The target was a PRC-barrel domain-containing protein from Candidatus Yanofskybacteria.

Target sequence: MRLSLSQKWVDKLVNLPETGMGYQIVDVYLESGAIVRKILVINCEELVIHPPWTFFENDIQDICLSPQNKQA

Starting antibody Fv, numbered sequentially along each chain: VH: EVQLVESGGGLVQPGGSLRLSCAASGFPFDLFYIHWVRQAPGKGLEWVASIVADTGTTSYADSVKGRFTISADTSKNTAYLQMNSLRAEDTAVYYCARKRLKFFAYWGQGTLVTVSS VL: DIQMTQSPSSLSASVGDRVTITCRASQSIRNLLAWYQQKPGKAPKLLIYSASTLQSGVPSRFSGSRSGTDFTLTISSLQPEDFATYYCQQSYSYPLTFGQGTKVEIK

Computed backbone of the complex, before any changes:
């Protein structure tokens, strides 16, 4: 499922580094207080959301790059 | 590494049809938009169409709407541009491209389409 | 549709010259602008994205800047390999649009 981001979030994300070749991995902070972690962003403009998460663009309080584990 | 390889270009008469292929590798094909960008001989660049395979979402430039169809086959990691009702002004090198962030960082080598009597 | 107007259409310059190419958007595109270099028979190469950020592997003599809807590509000291055509491109809204190009030639 893809969720299109408003220009506000596109502007923030385009100034942040990619996690990989053409994508970013983010944590999404919802107005409810929930945090949806490790969400894939394509081209700074679309979230790829997998079940069980369901939320709308208006529910988003903030989006930040996820802390990356460089070694496991 | 990201690789994009176009094929299927050639000489075709006005009103004819041609299908271009863009074979992709080095990334999760179904998640990323594939774009076609063309360049007429001696002219600038024009975005033509885009697709993302997982949703089937497409978009087209007004100059090609109704005549061109972009599609994707995830089993072959390949995008296609079906070009119908070709006109002389469709003569161009056709590149397939993919974005980094919001900008075209990955390009194929291009395939030439010539529409001529 | 957002029109991108480049100037000049062409210029002649010598190795070592400072070269400035401008691009104006017909409306605000924020910083969502890229610069590409293209040599004959080759695909375009991304030089600068987000108006001012250098793409990996691009020499530091290239720089980009923005003032409102006016964008500038600068080559601080032109090298022989920099003779090419340069394009700007907006990524703000569809249809994605390019400037007409600026050909940089040997004087």
């Amino acid at each position: 499922m893809r969720l299109s981001l408003s220009q506000k979030w596109v502007d923030k994300l385009v100034n942040l580094p990619e996690t990989g070749m053409g994508y970013q991995i983010v944590d999404v902070y919802l107005e409810s207080g929930a945090i949806v972690r490790k969400i894939l962003v394509i081209n700074c403009e679309e979230l790829v959301i997998h079940p069980p998460w369901t939320f709308f663009e208006n529910d988003i309080q903030d989006i930040c790059l996820s802390p990356q584990n460089k070694q496991a | 590494e990201v690789q994009l390889v176009e094929s299927g270009g050639g000489l075709v008469q006005p009103g004819g049809s041609l299908r271009l292929s863009c074979a992709a590798s080095g990334f999760p094909f179904d998640l990323f938009y594939i774009h076609w960008v063309r360049q007429a001989p001696g002219k600038g660049l024009e975005w033509v169409a885009s697709i993302v395979a997982d949703t089937g979402t497409t978009s087209y430039a007004d100059s090609v709407k109704g005549r061109f169809t972009i599609s994707a086959d995830t089993s072959k990691n390949t995008a296609y541009l079906q070009m119908n009702s070709l006109r002389a002004e469709d003569t161009a090198v056709y590149y397939c491209a993919r974005k980094r962030l919001k900008f075209f960082a990955y390009w194929g080598q291009g395939t030439l389409v010539t529409v001529s009597s | 549709d957002i029109q991108m107007t480049q100037s000049p259409s062409s210029l002649s310059a010598s190795v070592g010259d400072r070269v400035t190419i401008t691009c104006r958007a017909s409306q605000s595109i924020r910083n969502l602008l890229a610069w590409y270099q293209q040599k004959p028979g080759k695909a375009p190469k991304l030089l600068i994205y987000s108006a001012s950020t250098l793409q990996s592997g691009v020499p530091s003599r290239f720089s980009g800047s923005r003032s409102g809807t006016d964008f500038t590509l600068t080559i601080s000291s032109l090298q022989p390999e920099d003779f090419a055509t340069y394009y700007c491109q907006q990524s703000y809204s569809y249809p994605l649009t390019f400037g007409q190009g600026t050909k940089v030639e040997i004087k």

All complexes were modeled, and the binding outcomes drawn from them are predictions rather than measurements.

In silico, VH L101K lowered predicted affinity for the target relative to the starting design. In CDR-H3, VH L101 had rested against target E18 and C44, with backbone hydrogen bonds to target E18 and N43. The mutant could not be placed reliably, so its contacts offered no explanation, and leucine was retained.

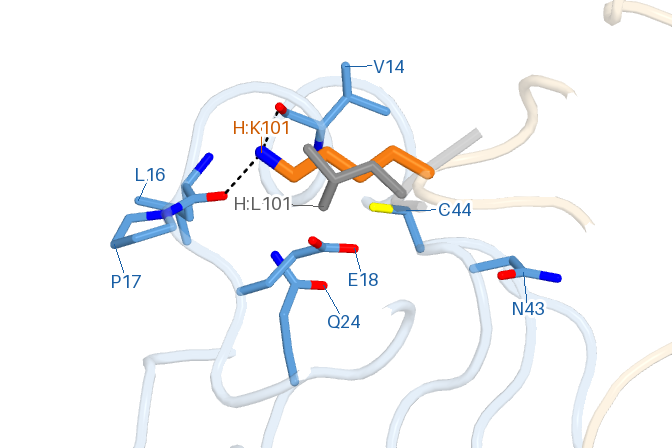
VH L101K near target V14, E18, N43 and C44, with the old side chain in gray, the new one in orange and target residues in blue. Only one of the repeated predictions is pictured each time, with dashes for its possible hydrogen bonds; the discussion ignores those that don't recur across predictions.

With VH K102T, the predicted hold on the target tightened. The CDR-H3 lysine had touched target V10 and C44 and formed a salt bridge with target E45. Threonine lay against target V14, C44 and E45, while VH K99 took over the salt bridge and gained a backbone hydrogen bond to target N43. The shorter side chain may have let the loop settle more closely. This mutant became the best design so far.

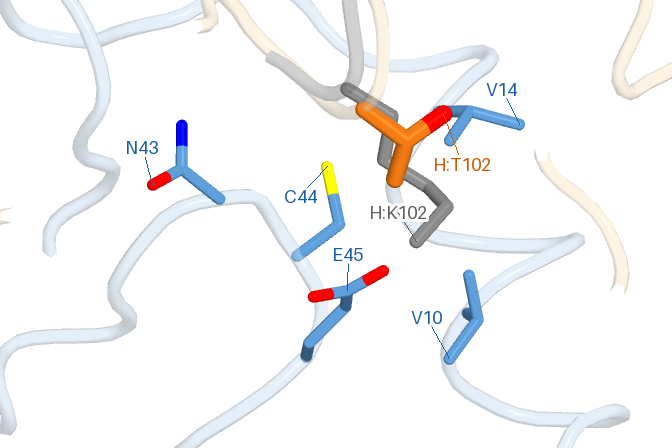
VH K102T near target V10, V14, C44 and E45.

Computational scoring placed VH R98H about level with the best design so far. Arginine, at the base of CDR-H3, had donated a hydrogen bond to the backbone of target M21, which histidine only grazed. That bond therefore seemed dispensable, but the substitution offered no advantage and was not adopted.

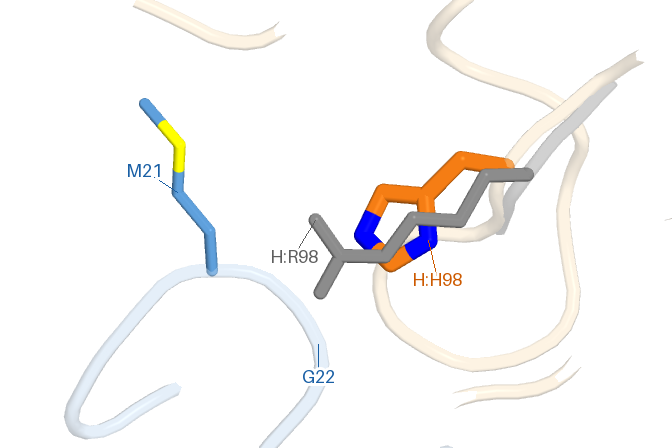
VH R98H near target M21 and G22.

In simulations, the VH Y33D/Y106P mutant was predicted to bind far less favorably than the best design so far. VH Y33 in CDR-H1 had hydrogen-bonded to target E46, and VH Y106 in CDR-H3 had leaned on target M21. No dependable binding arrangement emerged. Aspartate could have repelled the glutamate and proline could have distorted the loop, but their effects were not separable. Both were discarded.

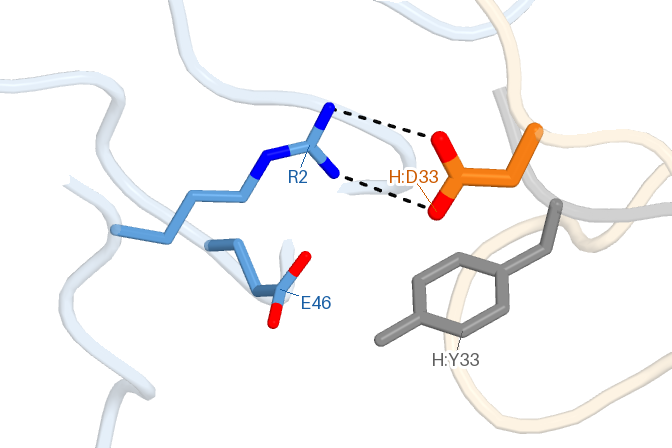
VH Y33D near target R2 and E46.

The predicted outcome of VH L101K, now on the VH K102T background, was an improvement. Lysine preserved the contacts of leucine, added packing against target V14, and hydrogen-bonded to the backbone of target V14 and L16. The same substitution had been unfavorable beside VH K102, suggesting that adjacent lysines competed for space or repelled each other. It was carried forward.

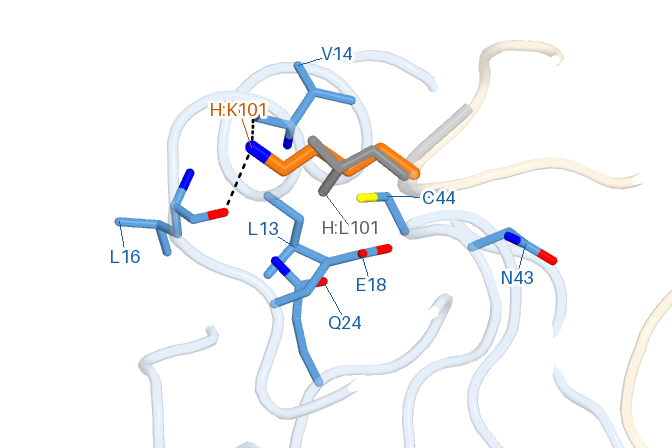
VH L101K near target V14, L16, E18 and C44.

VH Y33L with VL S50I was expected to come out behind the best design so far. VH L33 lost the hydrogen bond to target E46 and scarcely reached that residue. In CDR-L2, VL I50 pressed against target V14, which serine had only brushed. The lost polar contact plausibly outweighed the added packing, and neither substitution was kept.

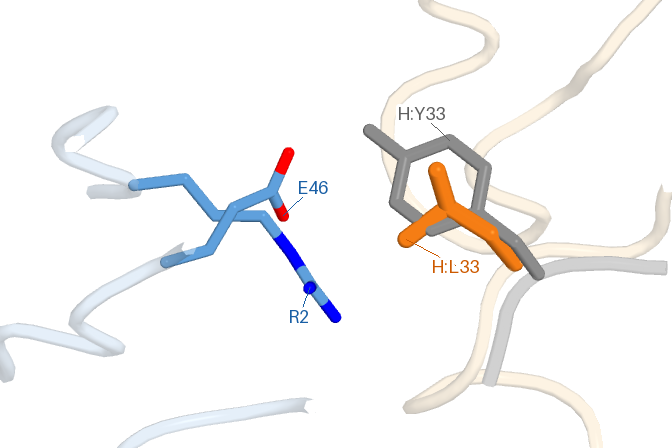
VH Y33L near target R2 and E46.

In silico, VL Y94R left predicted affinity essentially unaltered. The CDR-L3 tyrosine had made only marginal contact with target E45, and arginine found no lasting partner despite the nearby negative charge. The position appeared peripheral, and tyrosine stayed.

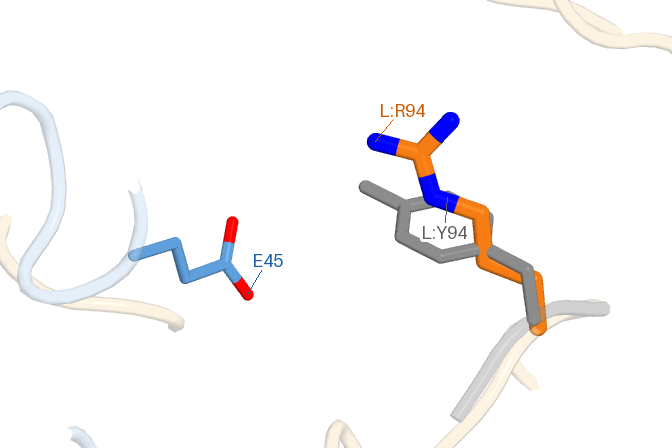
VL Y94R near target E45.

With VH F103Y, the modeled hold on the target was about the same. In this background the CDR-H3 phenylalanine only skimmed target V14, and tyrosine made no persistent contact. The added hydroxyl apparently had nothing to bind, and the substitution was set aside.

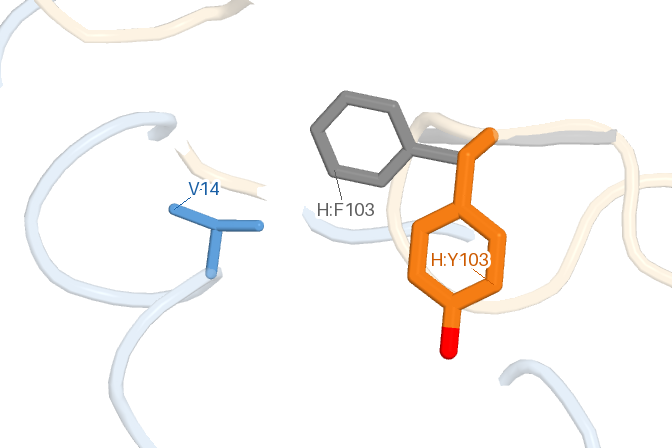
VH F103Y near target V14.

Computational scoring placed VH T55E/R100I above the best design so far. In CDR-H2, VH T55 had simply touched target R2, whereas glutamate lay along target M1 and R2 and hydrogen-bonded to the backbone of the latter. VH I100 gave up the arginine's salt bridge with target E18 but stayed against target M21, a suitable partner for a nonpolar side chain. Either substitution could have supplied the gain, and both were kept.

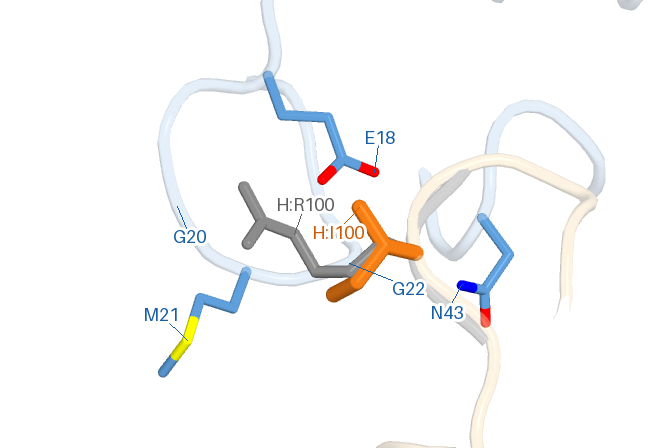
VH R100I near target E18, M21 and N43.

In simulations, the VL R30T/N31S mutant was predicted to bind more favorably than the best design so far. In CDR-L1, VL R30 had stretched across target Q7, K8 and D11, while threonine engaged only target D11, through packing and a hydrogen bond. VL N31 had hardly met the target, and serine made no stable contact. A compact hydrogen-bonding residue may have suited this helix better than a flexible cation near target K8. The pair was carried forward.

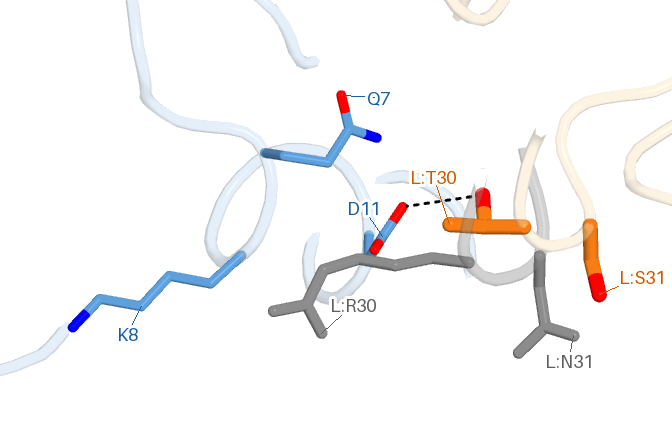
VL R30T/N31S near target Q7, K8 and D11.

The predicted outcome of VH K101F with VL Y92H was an improvement. VH F101 lost the lysine's side-chain hydrogen bonds but maintained its backbone bonds and its packing against target V14, E18 and C44. In CDR-L3, VL H92 added a hydrogen bond to target Q7, which tyrosine had merely touched. The aromatic ring, the new bond or both could have been responsible. Both substitutions entered the best design so far.

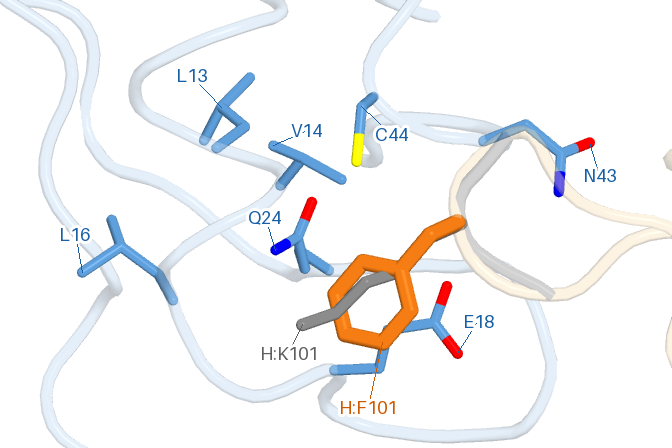
VH K101F near target V14, E18, N43 and C44.

VH Y33F was expected to fall far behind the best design so far. It removed only the hydroxyl of a tyrosine that had hydrogen-bonded to target E46, yet no credible complex was obtained. This implicated the bond as an anchor, although the contacts did not explain why the earlier leucine-containing mutant had suffered less. Tyrosine was retained.

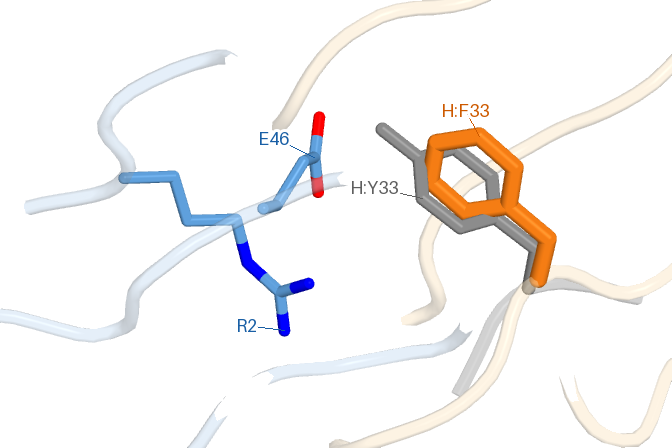
VH Y33F, superimposed on the earlier design's pose, near target R2 and E46.

In silico, VH R98G sharply lowered predicted affinity. Arginine had both packed against target M21 and hydrogen-bonded to its backbone, and the glycine mutant had no well-defined binding mode. Since histidine had been tolerated without that bond, the likelier cause was lost bulk or added flexibility at the base of CDR-H3. The substitution was rejected.

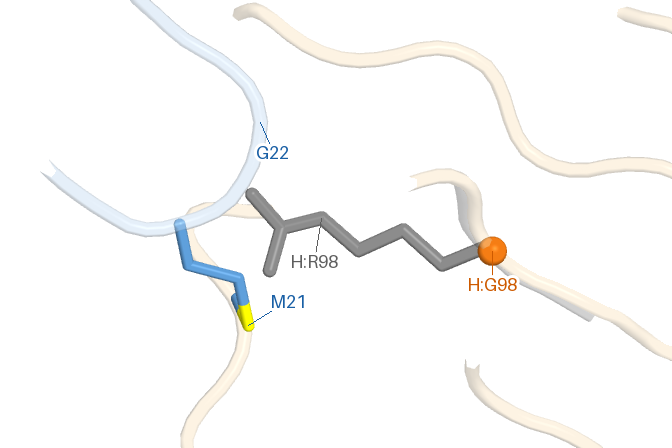
VH R98G near target M21 and G22.

With VH L31N/Y106W, the predicted hold on the target loosened greatly. VH L31 in CDR-H1 had contacted target L40 and made a backbone hydrogen bond to target R2, while VH Y106 had rested on target M21. The mutant's placement was uncertain. Asparagine may have matched the leucine poorly, or tryptophan may have been too large, and neither was kept.

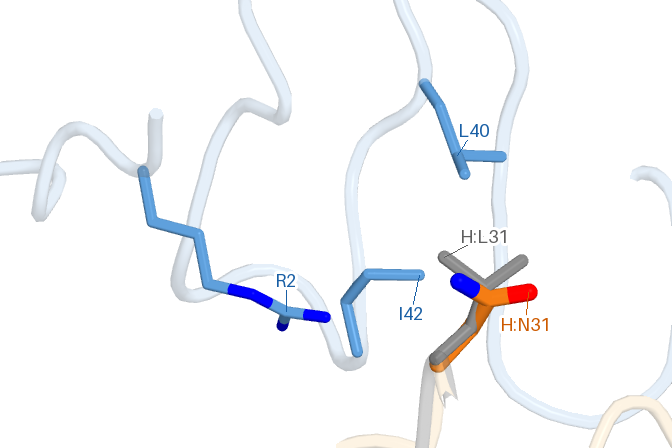
VH L31N, superimposed on the earlier design's pose, near target R2, L40 and I42.

Computational scoring placed VH F101E/Y106D far below the best design so far. The two rings had covered target V14, E18, C44 and M21, and without them no reliable complex formed in the model. Carboxylates were probably ill suited to these partly nonpolar surfaces beside target E18, although the loss could not be assigned to either one. Both were dropped.

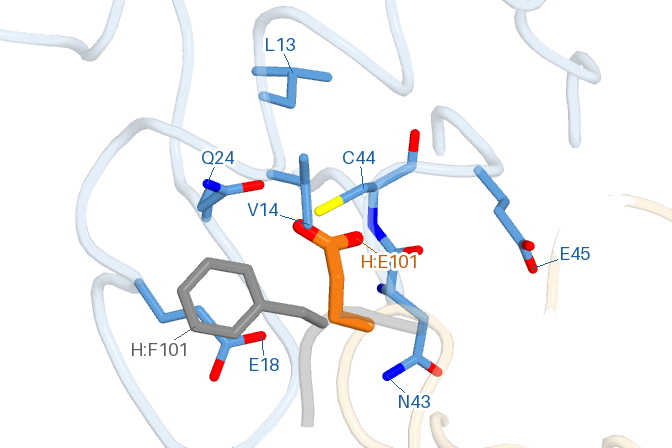
VH F101E, superimposed on the earlier design's pose, near target V14, E18 and C44.

In simulations, the mutant combining VH I100T with VL S91N was predicted to bind far less favorably than the best design so far. VH T100 exchanged packing on target M21 for a hydrogen bond to target E18, and CDR-H2 lost some contact with target M1 and R2. VL residue 91, in CDR-L3, remained at the fringe of target E45. Uncovering target M21 may have contributed, but the contacts did not fully account for so large a loss. The pair was discarded.

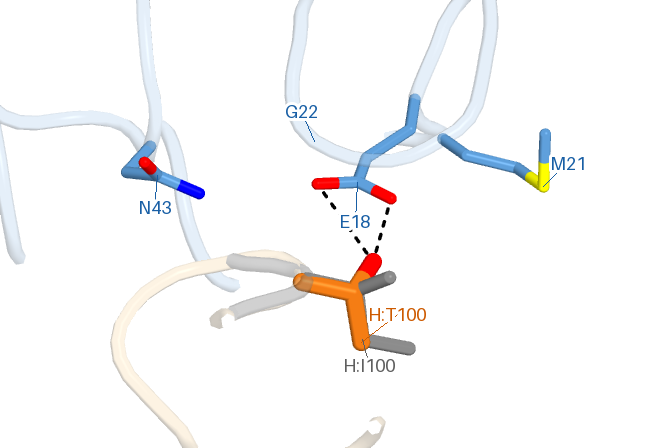
VH I100T near target E18 and M21.

The predicted outcome of VH F101Y/Y106F was an improvement. VH Y101 kept the phenylalanine's contacts and added hydrogen bonds to the backbone of target L16 and E18, while VH F106 still lay against target M21. Tyrosine seemed to unite aromatic packing with the polar reach seen for lysine, though its effect was not isolated. Both substitutions were adopted.

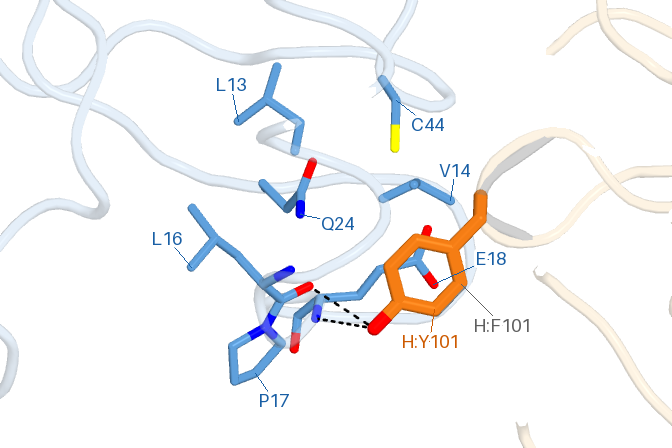
VH F101Y near target V14, L16, E18 and C44.

VH Y101K/T102K was expected to come out behind the best design so far. VH K101 again hydrogen-bonded to the backbone of target V14 and L16, and VH K102 regained contact with target V10 and the salt bridge with target E45. These contacts looked favorable and did not explain the loss, but the result agreed with the earlier mutant bearing both lysines. Neither substitution was kept.

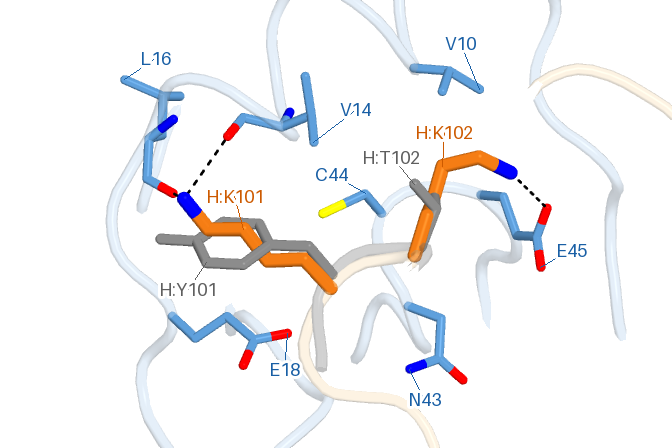
VH Y101K/T102K near target V10, V14, L16, E18 and E45.

The best design overall carried VH T55E/R100I/L101Y/K102T/Y106F and VL R30T/N31S/Y92H. It was predicted to bind far better than the starting design, with a confidently modeled interface.

Final sequence: VH: EVQLVESGGGLVQPGGSLRLSCAASGFPFDLFYIHWVRQAPGKGLEWVASIVADEGTTSYADSVKGRFTISADTSKNTAYLQMNSLRAEDTAVYYCARKIYTFFAFWGQGTLVTVSS VL: DIQMTQSPSSLSASVGDRVTITCRASQSITSLLAWYQQKPGKAPKLLIYSASTLQSGVPSRFSGSRSGTDFTLTISSLQPEDFATYYCQQSHSYPLTFGQGTKVEIK

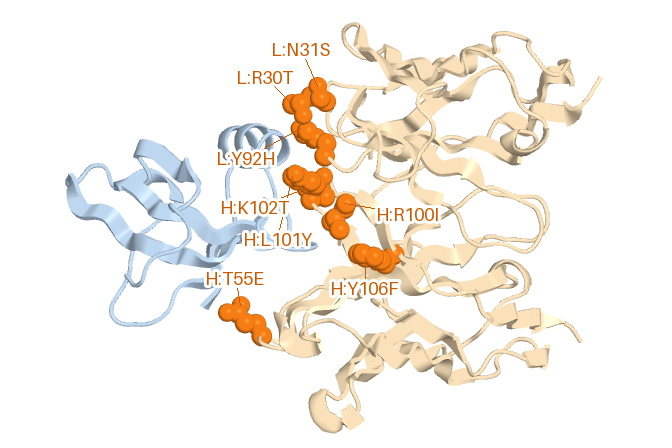
The final complex, with the target in pale blue, the binder in pale orange and side chains that differ from the start as orange spheres.

The predictions favored an interface centered on CDR-H3, with tyrosine at VH 101 lying against target V14, E18 and C44 and bonding to the nearby backbone, and a small threonine at VH 102 beside target E45. Around target M21, they favored isoleucine at VH 100, phenylalanine at VH 106 and a substantial side chain, arginine or histidine, at VH 98. Tyrosine at VH 33, bonded to target E46, was the clearest requirement. In the preferred design, VH L31 and F32 covered target L40 and I42, acidic VH D54 and E55 engaged target R2, and the hydrogen-bonding VL T30 and H92 met target D11 and Q7. The models argued against removing the VH Y33 hydroxyl, glycine at VH 98 and adjacent lysines at VH 101 and 102. On evidence from combined substitutions only, they also disfavored acidic residues at VH 101 and 106 and small polar residues at VH 31 and 100.